# Varying a minibinder against an ABC transporter substrate-binding protein

The target is an ABC transporter substrate-binding protein from Betaproteobacteria.

Target sequence: HNIGQLIGKSAQADKLASKWQADMKQQPSSGKRYLFSYDGRIVSGKNTAADEIIRRAGGINAAAAIDGLKPMTREAWIAAKPDIIIIADHNTAMIGNVKTFAARPEIAGSPAAKNGKIYLWKANDIFRYGLDTPQVIQRLHGLAK

Starting minibinder sequence: SKEEYTEEEVEKILEKEFKKFIKKLKKAKNKEEAKKEFKKGLKRFEEMSEKLSINVPQERIFAYYYIRIEYLYQAVT

In silico complex, binder last:
Amino acid sequence: HNIGQLIGKSAQADKLASKWQADMKQQPSSGKRYLFSYDGRIVSGKNTAADEIIRRAGGINAAAAIDGLKPMTREAWIAAKPDIIIIADHNTAMIGNVKTFAARPEIAGSPAAKNGKIYLWKANDIFRYGLDTPQVIQRLHGLAK
Amino acid sequence: SKEEYTEEEVEKILEKEFKKFIKKLKKAKNKEEAKKEFKKGLKRFEEMSEKLSINVPQERIFAYYYIRIEYLYQAVT
């Protein structure tokens, strides 16, 4: 293809990327506490993509006391008091299933367990930015209802 | 130090690299050469991510450039 087509396609791509960036907009604060976990043990704390995604969804990162992607103790899980728990769906060996995870002593008393807001999502949706991140933000915000 | 880049500084560095990538892509004579340039460009942006020691806001800025490259790849190939 000629140079004119590349210039037009570059401008089109820039327009789509600008829309992506605009659609990353901050959602209204809900006060809900979200906890993203890789496997039911390792959590996404502050300074992670998940941390920013939670904040843009209007939520509070229940694991913000942790820096980076690290395990939390049972005491820390209890103190986190998550309203919503999202666990990567391809790595369930550590938890078995959502019902078994929800029954853990450190989880069972949480608002997330009491209200049935423990979900298995694709890791790419929750641990890094992608084309669908604006939609993920909206979906997370919707869970706070 | 390199640990304290502002969002504006990161954007300036990435825009310069993106313009270099576009210039190389314009020299590609066919889709196979263009695909090679896309692979090189993505690798270079990954290397810059590691060197700039990005905090979360700066990681989102890198993601914007990955999104620009992805849309351009879809449009060209």
């Amino acid at each position: 293809h000629n140079i004119g087509q590349l210039i037009g396609k570059s401008a089109q791509a820039d327009k789509l990327a600008s829309k992506w960036q605009a659609d990353m907009k901050q959602q209204p604060s809900s006060g809900k506490r979200y906890l993203f976990s890789y496997d039911g043990r390792i959590v996404s704390g502050k300074n992670t993509a998940a941390d920013e995604i939670i904040r843009r969804a209007g939520g509070i990162n229940a694991a913000a006391a942790i820096d980076g992607l690290k395990p939390m103790t049972r005491e820390a899980w209890i103190a986190a008091k998550p309203d919503i728990i999202i666990i990567a769906d391809h790595n369930t060996a550590m938890i078995g299933n959502v019902k078994t995870f929800a029954a853990r002593p450190e989880i069972a008393g949480s608002p997330a367990a009491k209200n049935g807001k423990i979900y298995l999502w694709k890791a790419n949706d929750i641990f890094r930015y992608g084309l669908d991140t604006p939609q993920v933000i909206q979906r997370l915000h919707g869970l706070a209802k | 130090s390199k640990e304290e880049y502002t969002e504006e500084e990161v954007e300036k560095i990435l825009e310069k690299e993106f313009k270099k990538f576009i210039k190389k892509l314009k020299k590609a004579k066919n889709k196979e050469e263009a695909k090679k340039e896309f692979k090189k460009g993505l690798k270079r942006f990954e290397e810059m991510s590691e060197k700039l020691s990005i905090n979360v806001p700066q990681e989102r800025i890198f993601a914007y450039y990955y999104i620009r490259i992805e849309y351009l790849y879809q449009a060209v190939t």

All structures and effects on binding described here are inferred by computation, not measured.

## 1. E11K

Glu11, in the binder's first helix, has no lasting contact with the target. The E11K variant shows essentially unchanged predicted binding, and the starting design remains the incumbent, the best so far and the basis for the next variant. Lysine finds no steady partner either, which probably explains why reversing the charge matters so little.

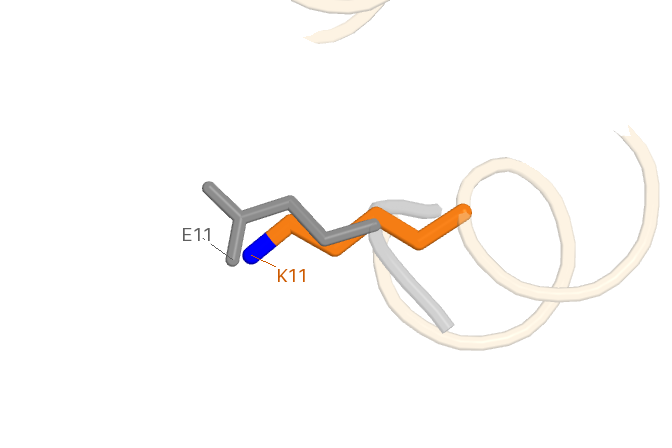
The E11K site, with the old side chain gray and the new one orange; target residues, blue in other close-ups, are too distant to appear. Each close-up shows one of several predicted models, with close polar atoms joined by dashes; the text counts only contacts that most of the models share.

## 2. L72A

Leu72, in the binder's third helix, rests against target Lys9 and Ser10. If L72A were made, binding would probably be compromised, so leucine stays. The variant cannot be placed reliably on the target; a methyl group may be too short to cover the surface that leucine reaches.

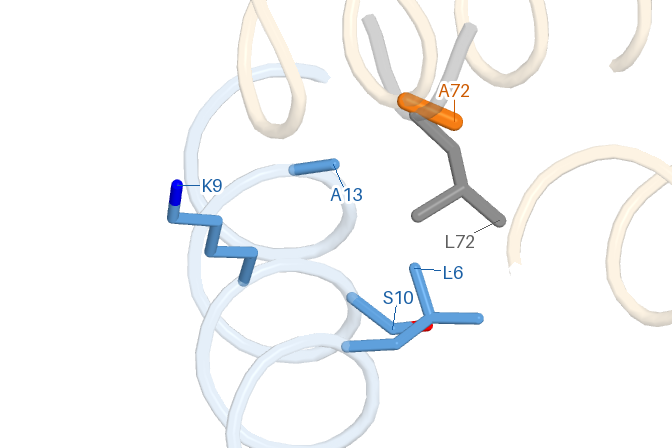
L72A beside target Leu6, Lys9, Ser10 and Ala13.

## 3. I67L+L72V

Two conservative changes alter the third helix, where binder Ile67 touches target Ala17, Trp20, Gly130 and Leu131, and binder Leu72 meets target Lys9 and Ser10. With I67L+L72V, predicted affinity falls steeply, and neither change is kept. No dependable model of the complex emerges. Both positions remain hydrophobic, which suggests that side-chain shape matters as well.

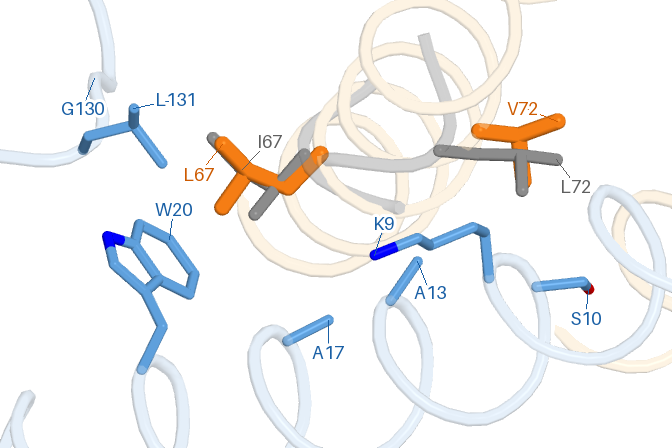
I67L+L72V with target Lys9, Ser10, Ala17, Trp20 and Leu131.

## 4. L72I

Binder Leu72, lying on target Lys9 and Ser10, is exchanged for its isomer. Variant L72I has lower computed affinity than the incumbent and is set aside. Its position on the target is uncertain. Because isoleucine preserves volume, the likely difficulty is its branch next to the backbone, which alters packing and suits a helix less well.

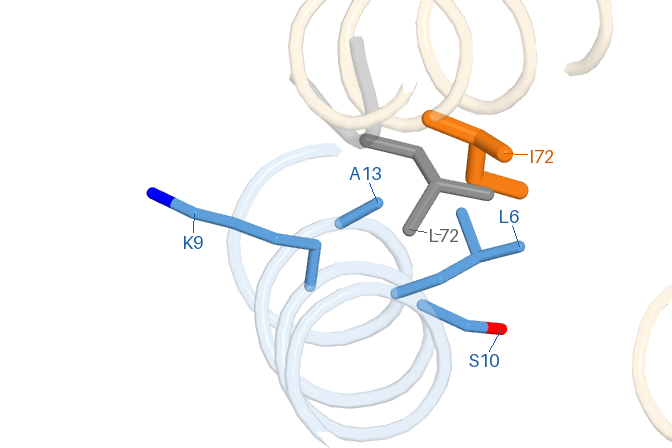
L72I near target Leu6, Lys9, Ser10 and Ala13.

## 5. L72V

Valine now replaces binder Leu72, the partner of target Lys9 and Ser10, without an accompanying change. The L72V variant shows poorer predicted binding and is dropped. Its contacts cannot be assigned, but valine is both shorter than leucine and branched like isoleucine. The loss is smaller than with I67L+L72V, implying that I67L adds a penalty in that pair.

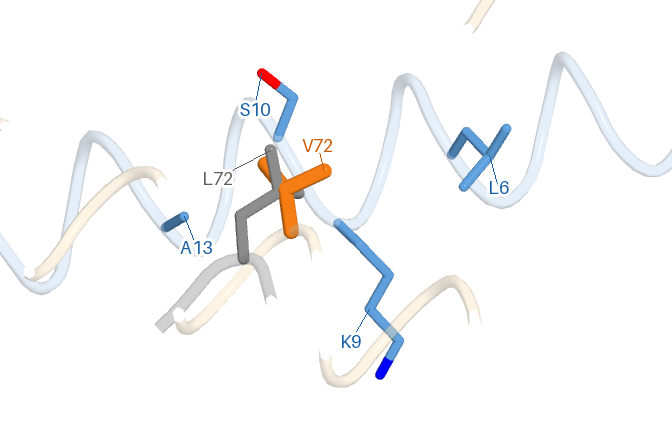
L72V facing target Leu6, Lys9, Ser10 and Ala13.

## 6. Y64S

Tyr64, on the binder's third helix, lies against target Ala17 and Gln21. If Y64S were made, binding would probably suffer, and the incumbent stands. The modelling settles on no clear arrangement. Serine retains a hydroxyl but lacks the ring, whose reach and broad surface may be what this site requires.

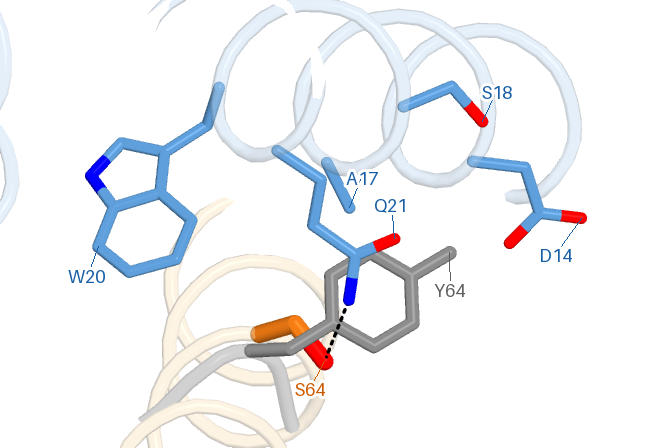
Y64S with target Ala17, Trp20 and Gln21.

## 7. R60K+A63V+I67A

These changes all fall in the third helix. Binder Arg60 forms a salt bridge with target Glu52, near the like charge of target Arg56, and joins binder Ala63 in touching target Tyr129. Binder Ile67 meets target Ala17, Trp20, Gly130 and Leu131.

With R60K+A63V+I67A, modelled affinity falls, and the set is discarded. No trustworthy geometry results. Loss of the isoleucine's bulk is a plausible cause, but the changes cannot be judged separately.

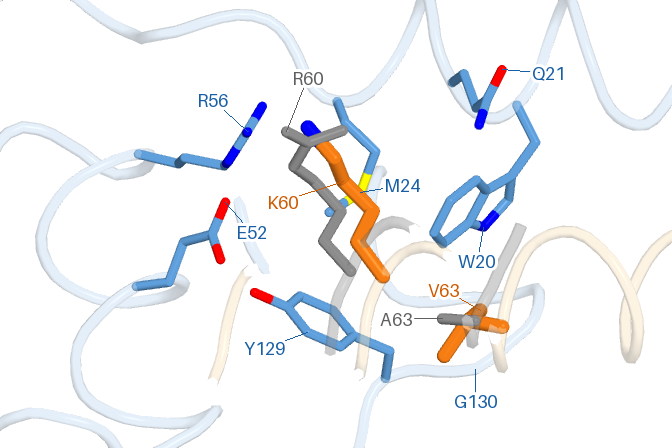
R60K+A63V among target Trp20, Glu52, Arg56 and Tyr129.

## 8. E70Y

Glu70, in the binder's third helix, sits against Leu131 in a target loop. Variant E70Y has higher predicted affinity than the incumbent and takes its place. Tyrosine touches the same leucine, and binder Val56 gains contact with target Tyr129. An aromatic ring is probably a better neighbor for leucine than a carboxylate, which is costly to shield from water.

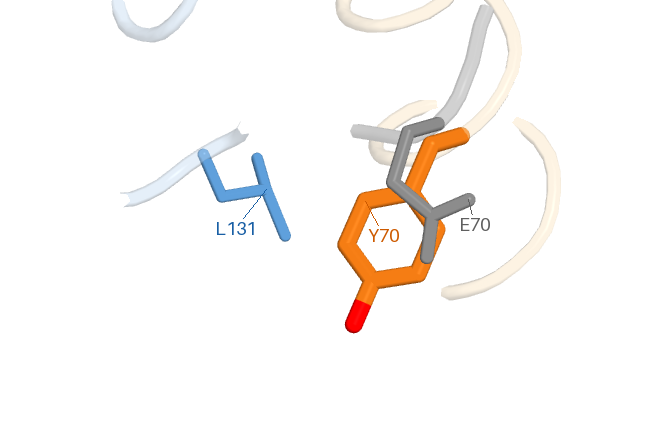
E70Y next to target Leu131.

## 9. F18V+L72E

Binder Phe18, in the first helix, only grazes target Asp14, while binder Leu72 covers target Lys9 and Ser10. The F18V+L72E variant shows much poorer predicted binding and is not retained. Its contacts are unresolved. Although glutamate could in principle pair with the lysine, lost nonpolar packing may outweigh any attraction, and F18V may contribute too.

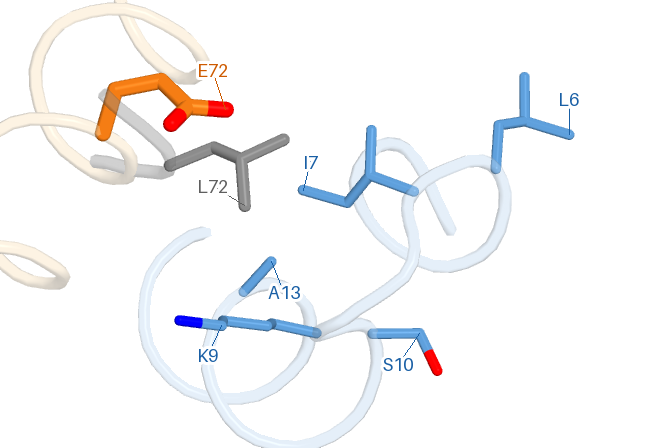
L72E beside target Leu6, Ile7, Lys9, Ser10 and Ala13.

## 10. F18K

This change puts a positive charge at binder Phe18, which lies just within reach of target Asp14. If F18K were made, binding would probably be weakened, so phenylalanine remains. There is no reliable complex to inspect, and the marginal original contact does not explain the loss. The ring may help hold the binder's own helices together.

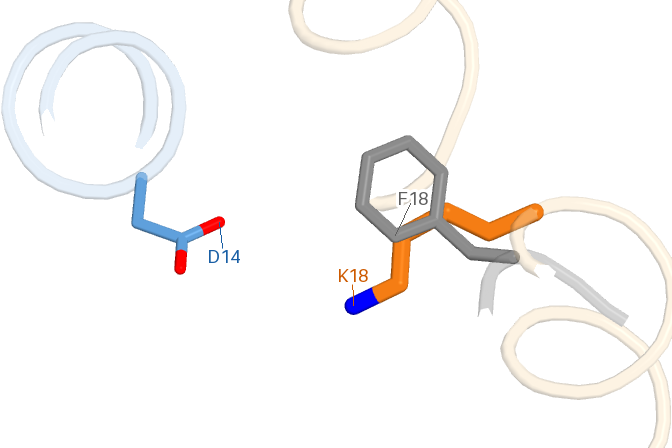
F18K near target Asp14.

## 11. A34I+A75L

Binder Ala34, in the second helix, has no regular target partner. Binder Ala75, near the end of the third, touches target Lys9 and hydrogen-bonds to it through the backbone. With A34I+A75L, predicted affinity rises, and both changes are carried forward.

Binder Leu75 keeps those interactions and extends to target Gln12 and Ala13, while binder Ile34 stays out of the interface. Binder Leu72 and Val76 gain contact with target Ala13 and Lys9, respectively, though binder Val56 leaves target Tyr129. Broader coverage of the target helix is a likely explanation, but an internal effect of A34I cannot be excluded.

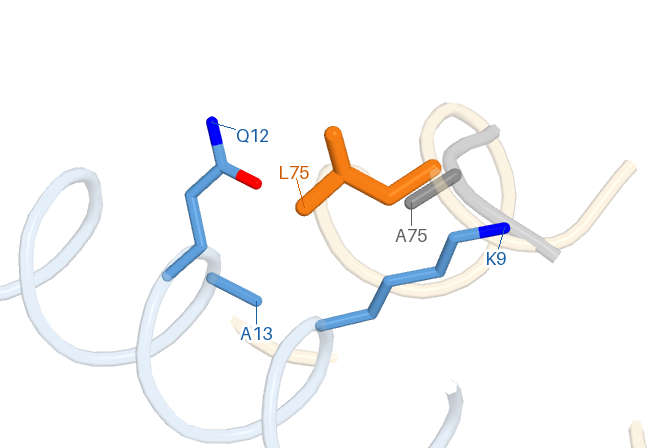
A75L with target Lys9, Gln12 and Ala13.

## 12. V56P

Val56, at the start of the binder's third helix, touches target Asn47, Thr48 and Glu52 in the incumbent. Variant V56P is computed to have higher affinity and becomes the new incumbent. Proline retains only the contacts with target Asn47 and Thr48, while binder Tyr64 now reaches target Trp20. Proline often suits a helix's first turn, so the benefit may come from a more constrained backbone.

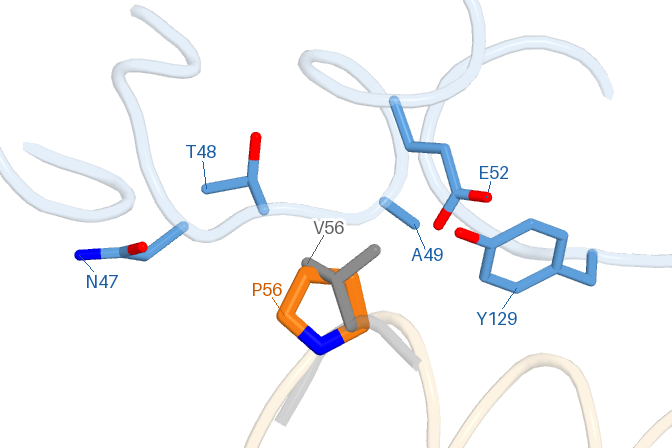
V56P near target Asn47, Thr48, Glu52 and Tyr129.

## 13. L25Q+Y70K+L75Q

Three binder positions become more polar. Leu25, in the first helix, touches target Leu6; binder Tyr70 meets target Leu131; and binder Leu75 spans target Lys9, Gln12 and Ala13. The L25Q+Y70K+L75Q variant shows far poorer predicted binding, leaving the incumbent in place.

Binder Gln25 still reaches target Leu6, but binder Lys70 has no stable partner and binder Gln75 keeps only target Lys9. Among other shifts, binder Tyr71 gains a hydrogen bond to target Gln12 and loses target Leu131. The combined erosion of hydrophobic packing probably outweighs the gains.

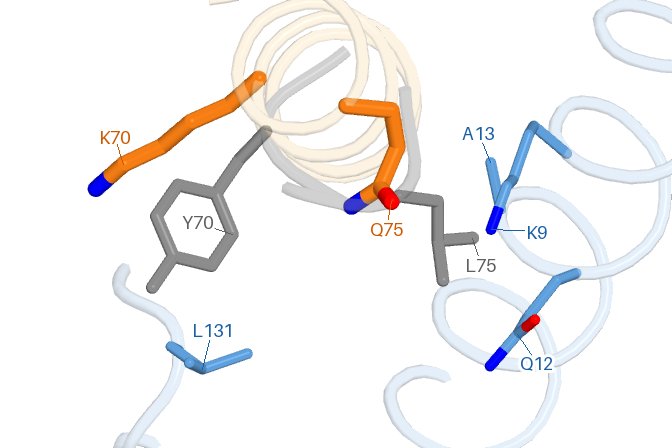
Y70K+L75Q with target Lys9, Gln12, Ala13 and Leu131.

## 14. R60Y+Y71M

Binder Arg60 pairs with target Glu52, close to target Arg56 and against target Tyr129. Farther along the third helix, binder Tyr71 contacts target Ala13, Leu16, Ala17 and Leu131. If R60Y+Y71M were made, binding would probably be impaired, and the pair is not adopted.

The new tyrosine touches only target Tyr129, removing the salt bridge along with the nearby repulsion. Methionine holds only target Ala13 and Leu16. Either reduction could account for the result.

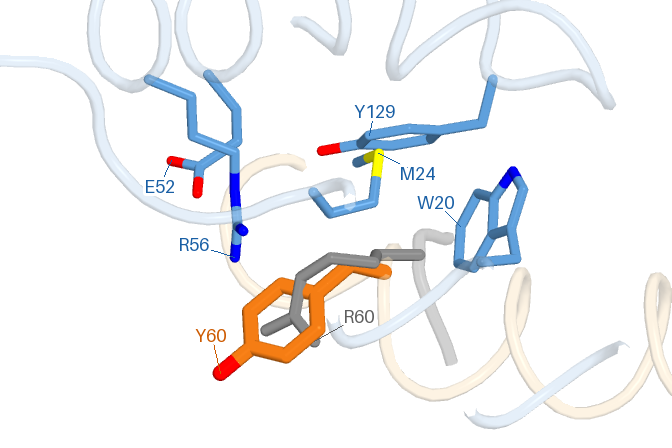
R60Y among target Trp20, Glu52, Arg56 and Tyr129.

## 15. E47K+P57A+Y71F

Binder Glu47, in the second helix, makes no consistent target contact, and binder Pro57, early in the third, merely brushes target Glu52. Binder Tyr71 occupies the patch formed by target Ala13, Leu16, Ala17 and Leu131. With E47K+P57A+Y71F, computed affinity rises, and all three changes enter the incumbent.

Phenylalanine keeps the same partners, while binder Lys47 and Ala57 have none that persist. The contacts do not explain the gain. Removing a hydroxyl from nonpolar surroundings could help, as could altered charge or backbone flexibility.

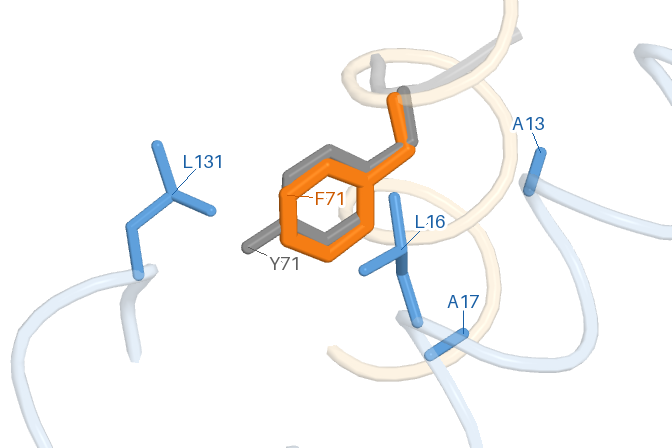
Y71F against target Ala13, Leu16, Ala17 and Leu131.

## 16. R68F

Arg68, in the binder's third helix, makes a salt bridge with target Asp14 and leans on target Ala17. Variant R68F has far lower predicted affinity than the incumbent, so arginine is kept.

Phenylalanine touches target Ala13, Asp14 and Ala17 but cannot pair with a charge. Binder Tyr64 gains hydrogen bonds to target Asp14 and Ser18, whereas binder Ala63 loses target Tyr129 and binder Leu75 loses its backbone hydrogen bond. Covering the aspartate while removing its counterion is probably the main cost.

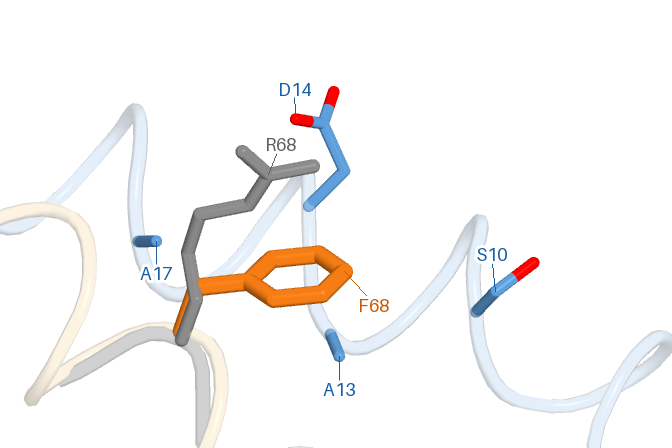
R68F beside target Ser10, Ala13, Asp14 and Ala17.

## 17. P56A+Y70R+L75Y

Along the third helix, binder Pro56 meets target Asn47 and Thr48, binder Tyr70 meets target Leu131, and binder Leu75 meets target Lys9, Gln12 and Ala13. The P56A+Y70R+L75Y variant shows much weaker modelled binding and is discarded.

Alanine keeps only target Thr48, and arginine scarcely reaches target Leu131. Binder Tyr75 adds target Leu16, although binder Leu72 loses target Ala13. The losses plausibly outweigh the added contact, and the effect of L75Y alone remains unknown.

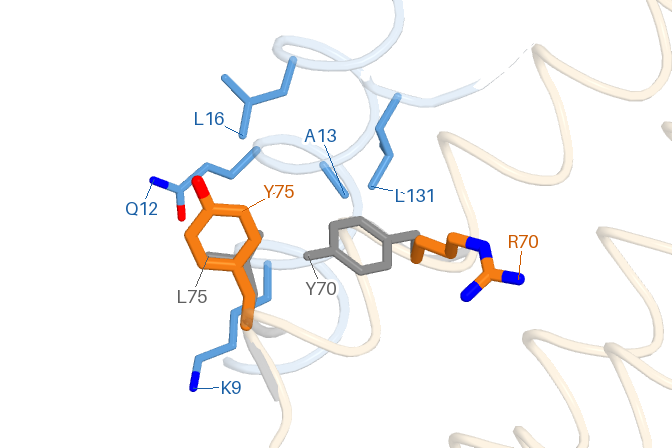
Y70R+L75Y with target Lys9, Gln12, Ala13, Leu16 and Leu131.

## 18. Y64Q

In the incumbent, binder Tyr64 lies across target Ala17, Trp20 and Gln21. If Y64Q were made, binding would probably be severely compromised, and tyrosine stays. Glutamine only skims those residues, while binder Phe71 and Leu72 lose target Ala17 and Ala13, respectively. Together with Y64S, this suggests that the ring supplies packing that smaller polar groups cannot, perhaps helping to seat the helix.

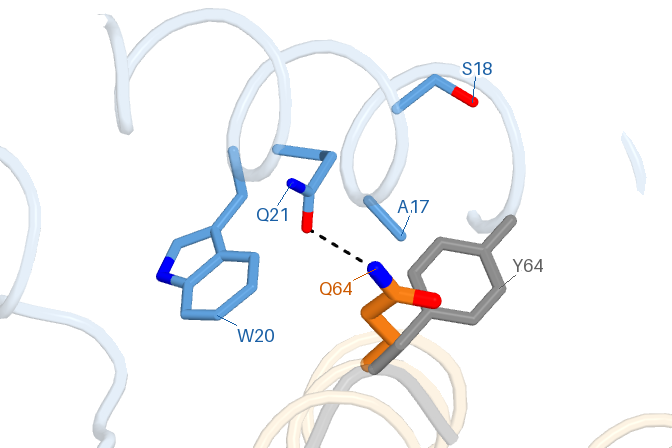
Y64Q facing target Ala17, Ser18, Trp20 and Gln21.

## 19. E59D

Glu59, early in the binder's third helix, rests on target Tyr129. With E59D, predicted affinity stays about where it was, and the incumbent is retained.

The shorter aspartate hardly reaches the tyrosine, and binder Pro56 leaves target Asn47 and Thr48. However, binder Ala57 gains contact with target Arg128 and a hydrogen bond between its backbone and that of target Tyr129, while binder Gln58 hydrogen-bonds to the backbone of target Ala49. These gains and losses appear to balance.

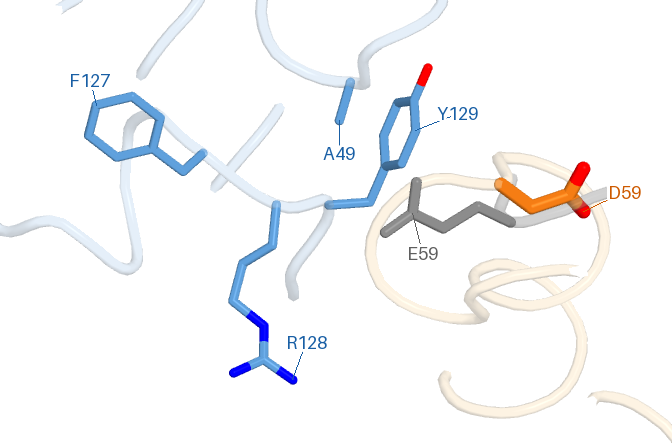
E59D near target Ala49, Phe127, Arg128 and Tyr129.

## The final design and what the target favors

The best design carries A34I+E47K+V56P+P57A+E70Y+Y71F+A75L. It is predicted to bind far better than the starting design, and its interface is modelled with confidence.

Final sequence: SKEEYTEEEVEKILEKEFKKFIKKLKKAKNKEEIKKEFKKGLKRFEKMSEKLSINPAQERIFAYYYIRIYFLYQLVT

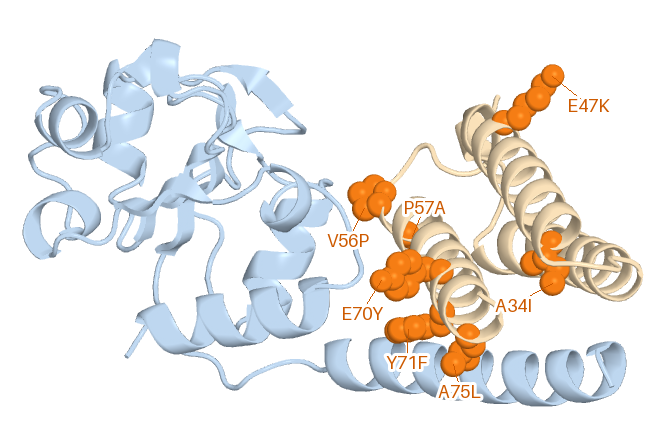
The whole final complex, with the target pale blue, the binder pale orange and side chains that differ from the start as orange spheres.

The predictions favor a largely hydrophobic face on the binder's third helix. At its center, they favor tyrosine at position 64, against target Ala17, Trp20 and Gln21, and isoleucine at 67, against target Ala17, Trp20 and Leu131, although position 67 is never varied alone. Aromatic rings at 70 and 71 suit the surface around target Leu131, with the clearest evidence for tyrosine at 70. Toward the helix's end, leucine at 72 outperforms every replacement tried, and leucine at 75, introduced alongside another change, extends coverage from target Lys9 to Gln12 and Ala13.

The models also favor proline at binder position 56 and arginine at 68, opposite target Asp14. Binder positions 59, 60 and 63 lie against target Tyr129, and either acidic residue is tolerated at 59. Binder Arg60 remains, but its salt bridge is absent from the final model and so appears dispensable.

The changes to avoid, on these predictions, are shortening or rebranching binder Leu72, replacing the ring at 64 with a smaller polar group, exchanging the charge at 68 for a ring, and putting lysine in place of binder Phe18. A positive charge at 70 is also suspect, though it is seen only in combinations. This target appears to reward closely fitted nonpolar packing, provided that its Asp14 keeps a charged partner.